User: The target is the quinol monooxygenase YgiN from Celerinatantimonas: MLLAPNDTIRVIALAHAKEGQRDALKQAFIQIIDKVRQEDGCLGYQFHVDQSDPNQFLMDEIWRDQAALDKHGQTDYFLNLVKTIEPLLAEPLLVRVFSPIY

The starting binder is a nanobody: QVQLQESGGGLVQAGGSLRLSCAASGRTSSINRMGWFRQAPGKEREFVATVFEVYNLMVYADFVKGRFTLSRDNAKNMVYLQMNSLKPEDTAVYYCGATDSGRLSLDYRDYDYWGQGTQVTVSS

Here is the predicted structure of the unmutated complex.
Amino acid sequence: MLLAPNDTIRVIALAHAKEGQRDALKQAFIQIIDKVRQEDGCLGYQFHVDQSDPNQFLMDEIWRDQAALDKHGQTDYFLNLVKTIEPLLAEPLLVRVFSPIY
Amino acid sequence: QVQLQESGGGLVQAGGSLRLSCAASGRTSSINRMGWFRQAPGKEREFVATVFEVYNLMVYADFVKGRFTLSRDNAKNMVYLQMNSLKPEDTAVYYCGATDSGRLSLDYRDYDYWGQGTQVTVSS
């Protein structure tokens, strides 16, 4: 397992399901994971659930560079995901972007 | 902290085109989304189109139906709205909005910074 270079990009996306919608939200994300992991600039893409809140999910993403992340945002399956999860979320996605520093 | 300035509005006949521009200045490195809203007299400000900085994700209101296209120039902190096939129903003041929030929301109440607006008038 290699450390990501300093010019890679880490994205943390938090998705909080409405009560009763956790399975639908989970499946929507799972359906695209293999496609995302096959993208040329995807260095990591792992889906998590919060240990204390079963309705709270996290996608941990690592991208080669900004161009790779921008290209991901234009894929049909990601655009479809955004539409599909909109009514399932208790609140809008929270997305934070990080640069590695050590 | 962020200042926004719209331009490109005007009077155009139905079927015509306009290109709106929004220039951002000030503390622009914190902007996470920029977008366009519109407001007709007596109506609430309505979502038109936005770009989320993350993913370069561009989202459009359903009424756009492919007629409008967002683009941006990150080096210049500019967002553009190319509006084609304009209809009288598109007549409104168009506002550029921005926020530093990481929430991917389309609600105008979740935007912190606004320009003064540019009038678009589409005559029949």

How does it sit?

Reply: Two loops make the contacts. CDR2 lies between the target's helices and strands, while CDR3 pairs backbone to backbone with target Leu93 and Val95. Numbering runs sequentially along each chain, without an antibody scheme. Every structure and binding effect here is a computational prediction, not a measurement.

User: Call the best design so far the template. Binder Leu104 packs against target Leu93 and Val95. Is the L104V candidate predicted to bind more strongly?

Reply: No, it appears to bind more weakly. Valine keeps the backbone hydrogen bond to Leu93 but seems too short to pack against either side chain.

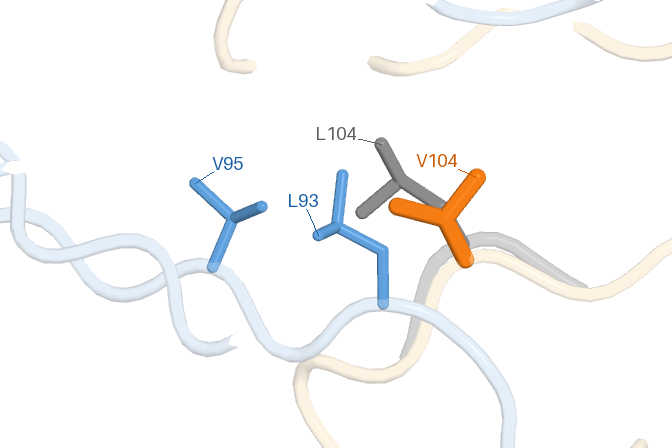
L104V beside target Leu93 and Val95, with the old side chain gray, the new one orange and target residues blue. Each close-up shows one of several predicted models, with close polar atoms joined by dashes; the text counts only contacts that most of the models share.

User: Binder Asn56 touches target Asp70 and hydrogen-bonds through its backbone to Gln74. I need something at least as good as the template. Does N56S clear that bar?

Reply: Yes, it is predicted to match it. Serine keeps both contacts and adds a hydrogen bond to Asp70, without evident benefit. The template stays.

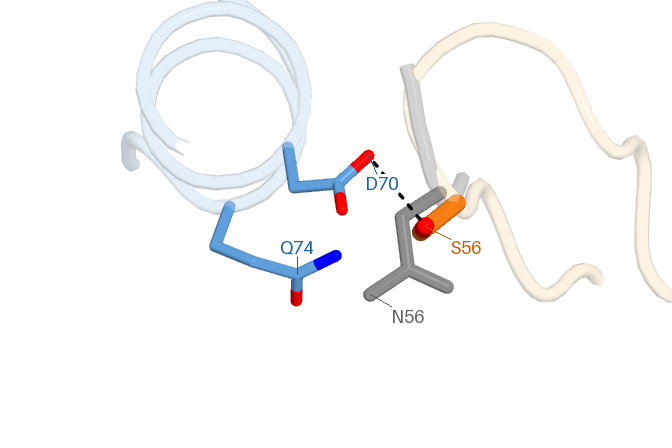
N56S with target Asp70 and Gln74.

User: Binder Gly102 and Leu104 pair with the backbones of target Val95 and Leu93. Tell me plainly whether G102T with L104P helps or harms.

Reply: It harms predicted binding badly, and no reliable pose emerges. Proline lacks the amide hydrogen that strand pairing may need at 104, but neither change is isolated.

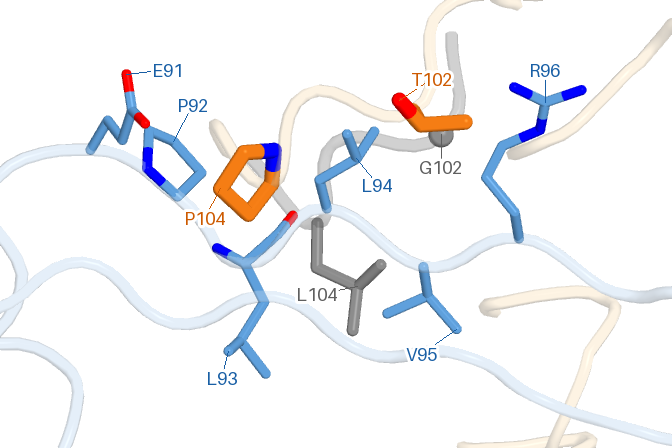
G102T and L104P laid onto the earlier design's pose, with target Glu91 through Arg96.

User: Binder Arg103 forms a salt bridge with target Glu91, hydrogen-bonds to Pro92's backbone and touches Leu94. Does R103I make the binder stickier?

Reply: No, less sticky in the model. Isoleucine only rests on Pro92, so losing arginine's charge and reach probably explains the drop.

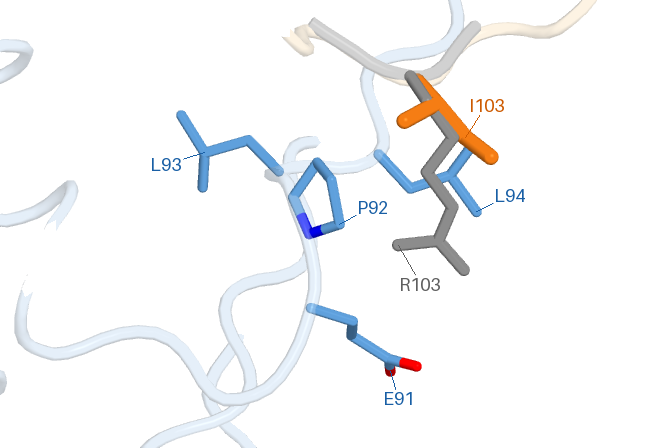
R103I with target Glu91 through Leu94.

User: Binder Gly102 offers only its backbone bond to target Val95. Is G102R expected to bind more strongly?

Reply: No, the prediction is comparable, and the template stays. The bond survives and arginine packs against target Arg96, but repulsion between the positive charges may cancel any gain.

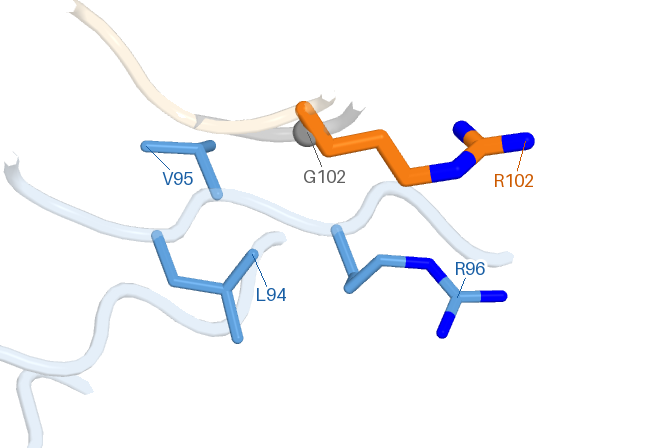
G102R with target Leu94, Val95 and Arg96.

User: Take N56S, beside target Asp70 and Gln74, together with G102P, at the Val95 backbone bond. Does that candidate at least equal the template?

Reply: Yes, it is predicted to surpass it, and becomes the template. Ser56 hydrogen-bonds to Asp70, though the Gln74 bond goes. Pro102 keeps the Val95 bond and packs on target Leu94 and Arg96. Since N56S alone was neutral, proline probably drives the gain, perhaps also by stiffening the loop.

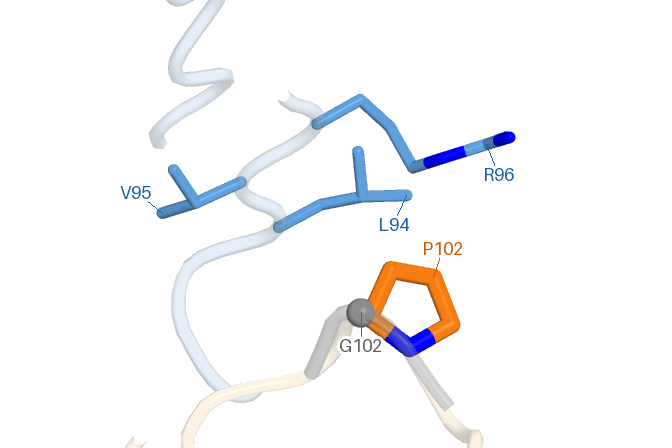
G102P with target Leu94, Val95 and Arg96.

User: Binder Leu104 still covers target Leu93 and Val95. Does L104Y help or harm?

Reply: It harms computed binding. Tyrosine keeps the backbone bond and Val95 contact but stops packing on Leu93; its flat ring may fit less well here.

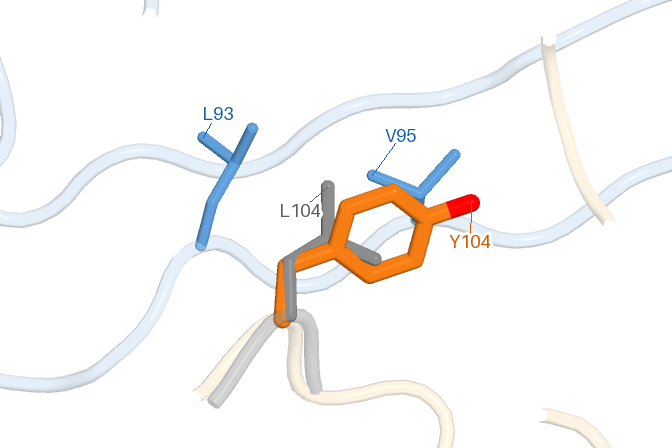
L104Y with target Leu93 and Val95.

User: Binder Leu57 leans on target Phe78 and Val82. Is L57A stickier?

Reply: Yes, it is predicted to be stickier, and is carried forward. Alanine touches target Gly73 and Phe78. Binder Phe52 now reaches Val82, and binder Val59 and Tyr60 reach target Lys83, suggesting that the smaller side chain lets the surfaces settle closer.

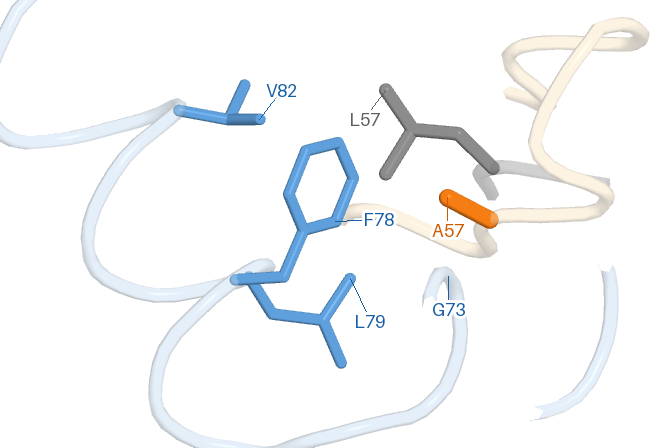
L57A with target Gly73, Phe78, Leu79 and Val82.

User: On this template, does L104Y, replacing the leucine against target Leu93 and Val95, strengthen predicted binding?

Reply: No, it appears comparable, so leucine stays. Tyrosine keeps only its backbone bond, and binder Pro102 loses its bond to Val95. However, binder Phe52 now packs on target Phe78, Leu93 and Val95, which may compensate. The same change can fare differently in different surroundings.

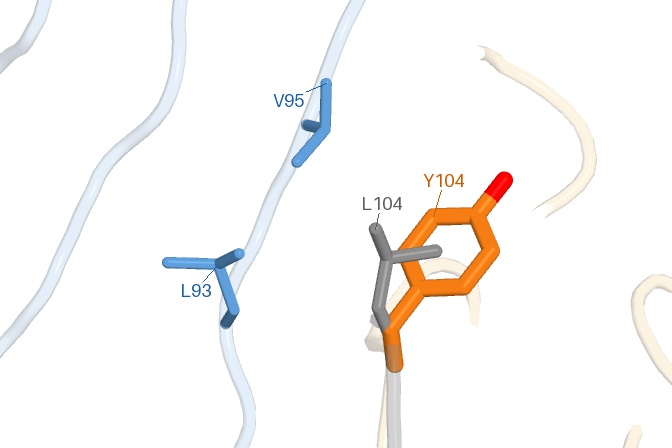
L104Y on the Ala57 template, with target Leu93 and Val95.

User: Binder Val54 touches target Val95 and Val97, while Arg103 spans target Glu91 through Leu94. Does V54W with R103N meet the template's standard?

Reply: No, it is predicted to fall far short. Tryptophan retains both contacts and hydrogen-bonds to Val95's backbone, while asparagine loses the Glu91 salt bridge and Pro92 hydrogen bond. That echoes R103I, but tryptophan's bulk could share the blame.

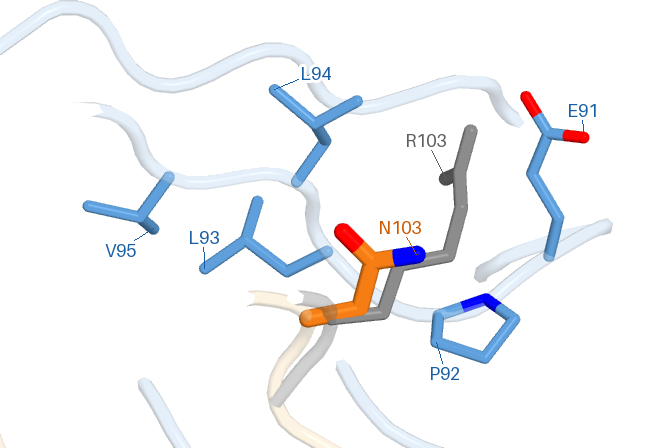
R103N with target Glu91 through Val95.

User: Binder Tyr55 hydrogen-bonds to target Glu61 and packs among Val11, Leu69, His72, Phe78 and Val95. Is Y55V helpful or harmful?

Reply: Very harmful, by the prediction. Valine reaches only Phe78, presumably leaving the pocket unfilled and Glu61 without its partner.

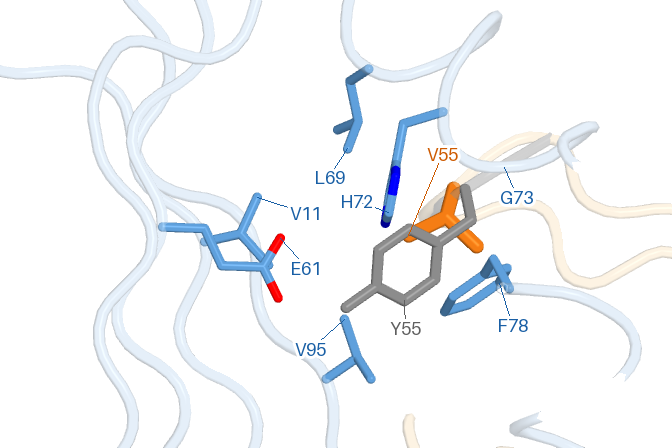
Y55V with target Val11, Glu61, Leu69, His72, Gly73, Phe78 and Val95.

User: Binder Leu106 now touches target Glu86 and bonds to it through the backbone. Does L106T add stickiness?

Reply: Yes, the modelled binder is stickier and becomes the template. Threonine keeps both contacts and adds a side-chain hydrogen bond. A hydroxyl likely suits that carboxylate better than a hydrocarbon does.

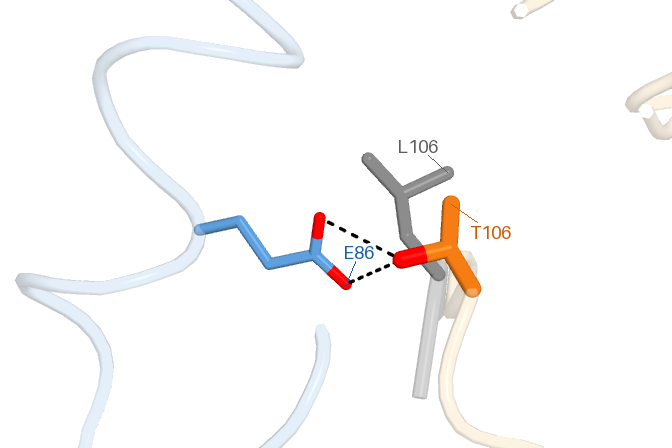
L106T with target Glu86.

User: Binder Ser56 bonds to target Asp70, and Ser105 rests on target Pro92. Is S56H with S105W predicted to bind more strongly?

Reply: No, it appears to bind much more weakly. Histidine keeps the Asp70 contacts. Tryptophan leaves Pro92 for target Val82 and Glu86, and binder Pro102 loses its hold on Leu94 and Val95. The large ring may displace CDR3, though neither change is tested alone.

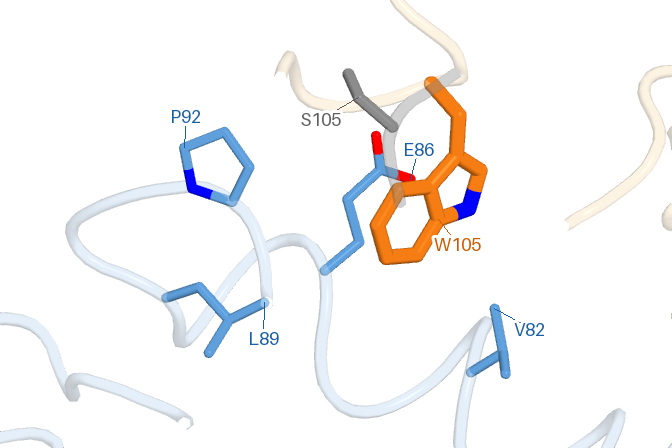
S105W with target Val82, Glu86, Leu89 and Pro92.

User: Binder Tyr55 still fills its pocket and bonds to target Glu61. Is Y55L at least as good as the template?

Reply: No, its predicted binding falls short. Leucine touches target Leu69, Gly73 and Phe78 but misses Glu61, His72 and Val95. Hydrophobic bulk apparently replaces only part of what tyrosine provides.

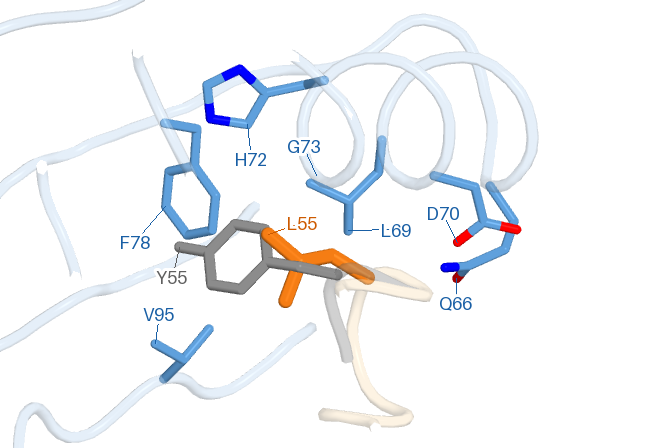
Y55L with target Gln66, Leu69, Asp70, His72, Gly73, Phe78 and Val95.

User: Binder Met58 only grazes target Leu79. Does M58I help or harm?

Reply: Neither, really, in the prediction, so methionine stays. Isoleucine is just as peripheral, which probably explains the indifference.

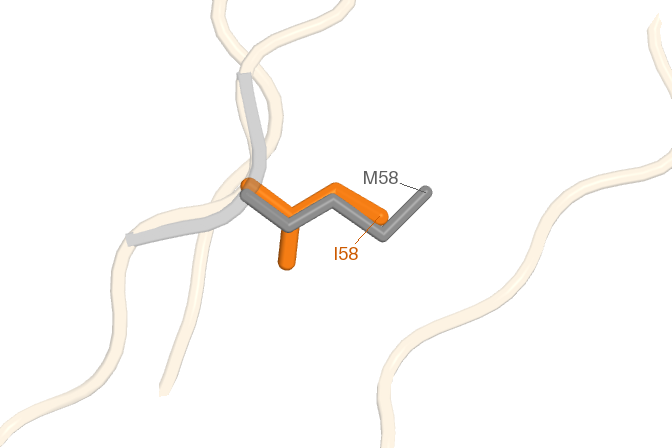
M58I, with no target residue close enough to be drawn.

User: Binder Phe52 packs on target Val82. Does F52V make it stickier?

Reply: No, it is predicted to be far less sticky. Valine makes no lasting target contact, binder Arg103 loses target Leu93, and binder Thr106 loses its backbone bond to Glu86. The ring may therefore also support CDR3.

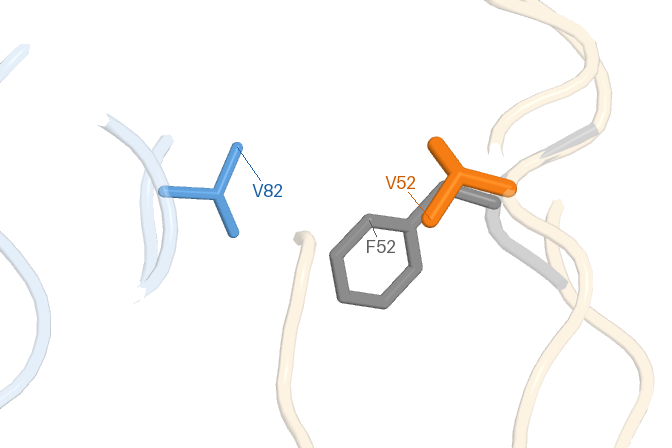
F52V with target Val82.

User: Which design comes out best?

Reply: The template carrying N56S, L57A, G102P and L106T: QVQLQESGGGLVQAGGSLRLSCAASGRTSSINRMGWFRQAPGKEREFVATVFEVYSAMVYADFVKGRFTLSRDNAKNMVYLQMNSLKPEDTAVYYCGATDSPRLSTDYRDYDYWGQGTQVTVSS

It is predicted to bind far better than the start, with a confidently modelled interface. Its framework also contributes, with Tyr60's backbone and Asp62's charge engaging target Lys83.

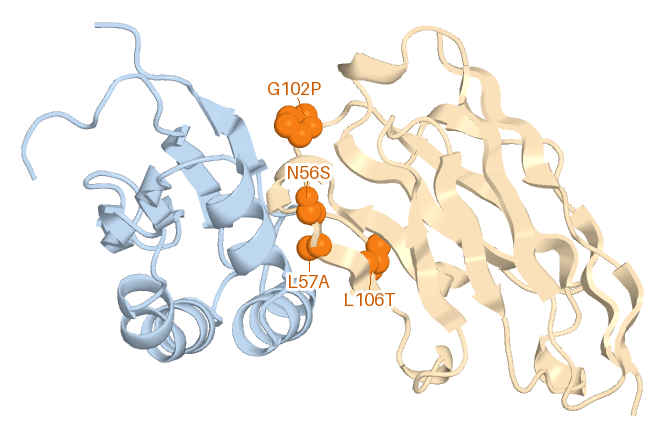
The final complex, target pale blue and binder pale orange, with side chains that differ from the start as orange spheres.

User: What does this target want from a binder?

Reply: In CDR2, the predictions favor tyrosine at 55, filling the pocket and bonding to target Glu61, phenylalanine at 52 against target Val82, and a small alanine at 57. Position 56 accepts serine or asparagine, and 58 appears tolerant.

In CDR3, they favor backbone pairing with target Leu93 and Val95, supported by proline at 102 and leucine at 104. Arginine at 103 suits target Glu91, and threonine at 106 suits target Glu86.

They argue against shrinking 52, 55 or 104, or removing the charge at 103. Proline at 104 and tryptophan at 54 or 105 are also suspect, although each appears only alongside another change.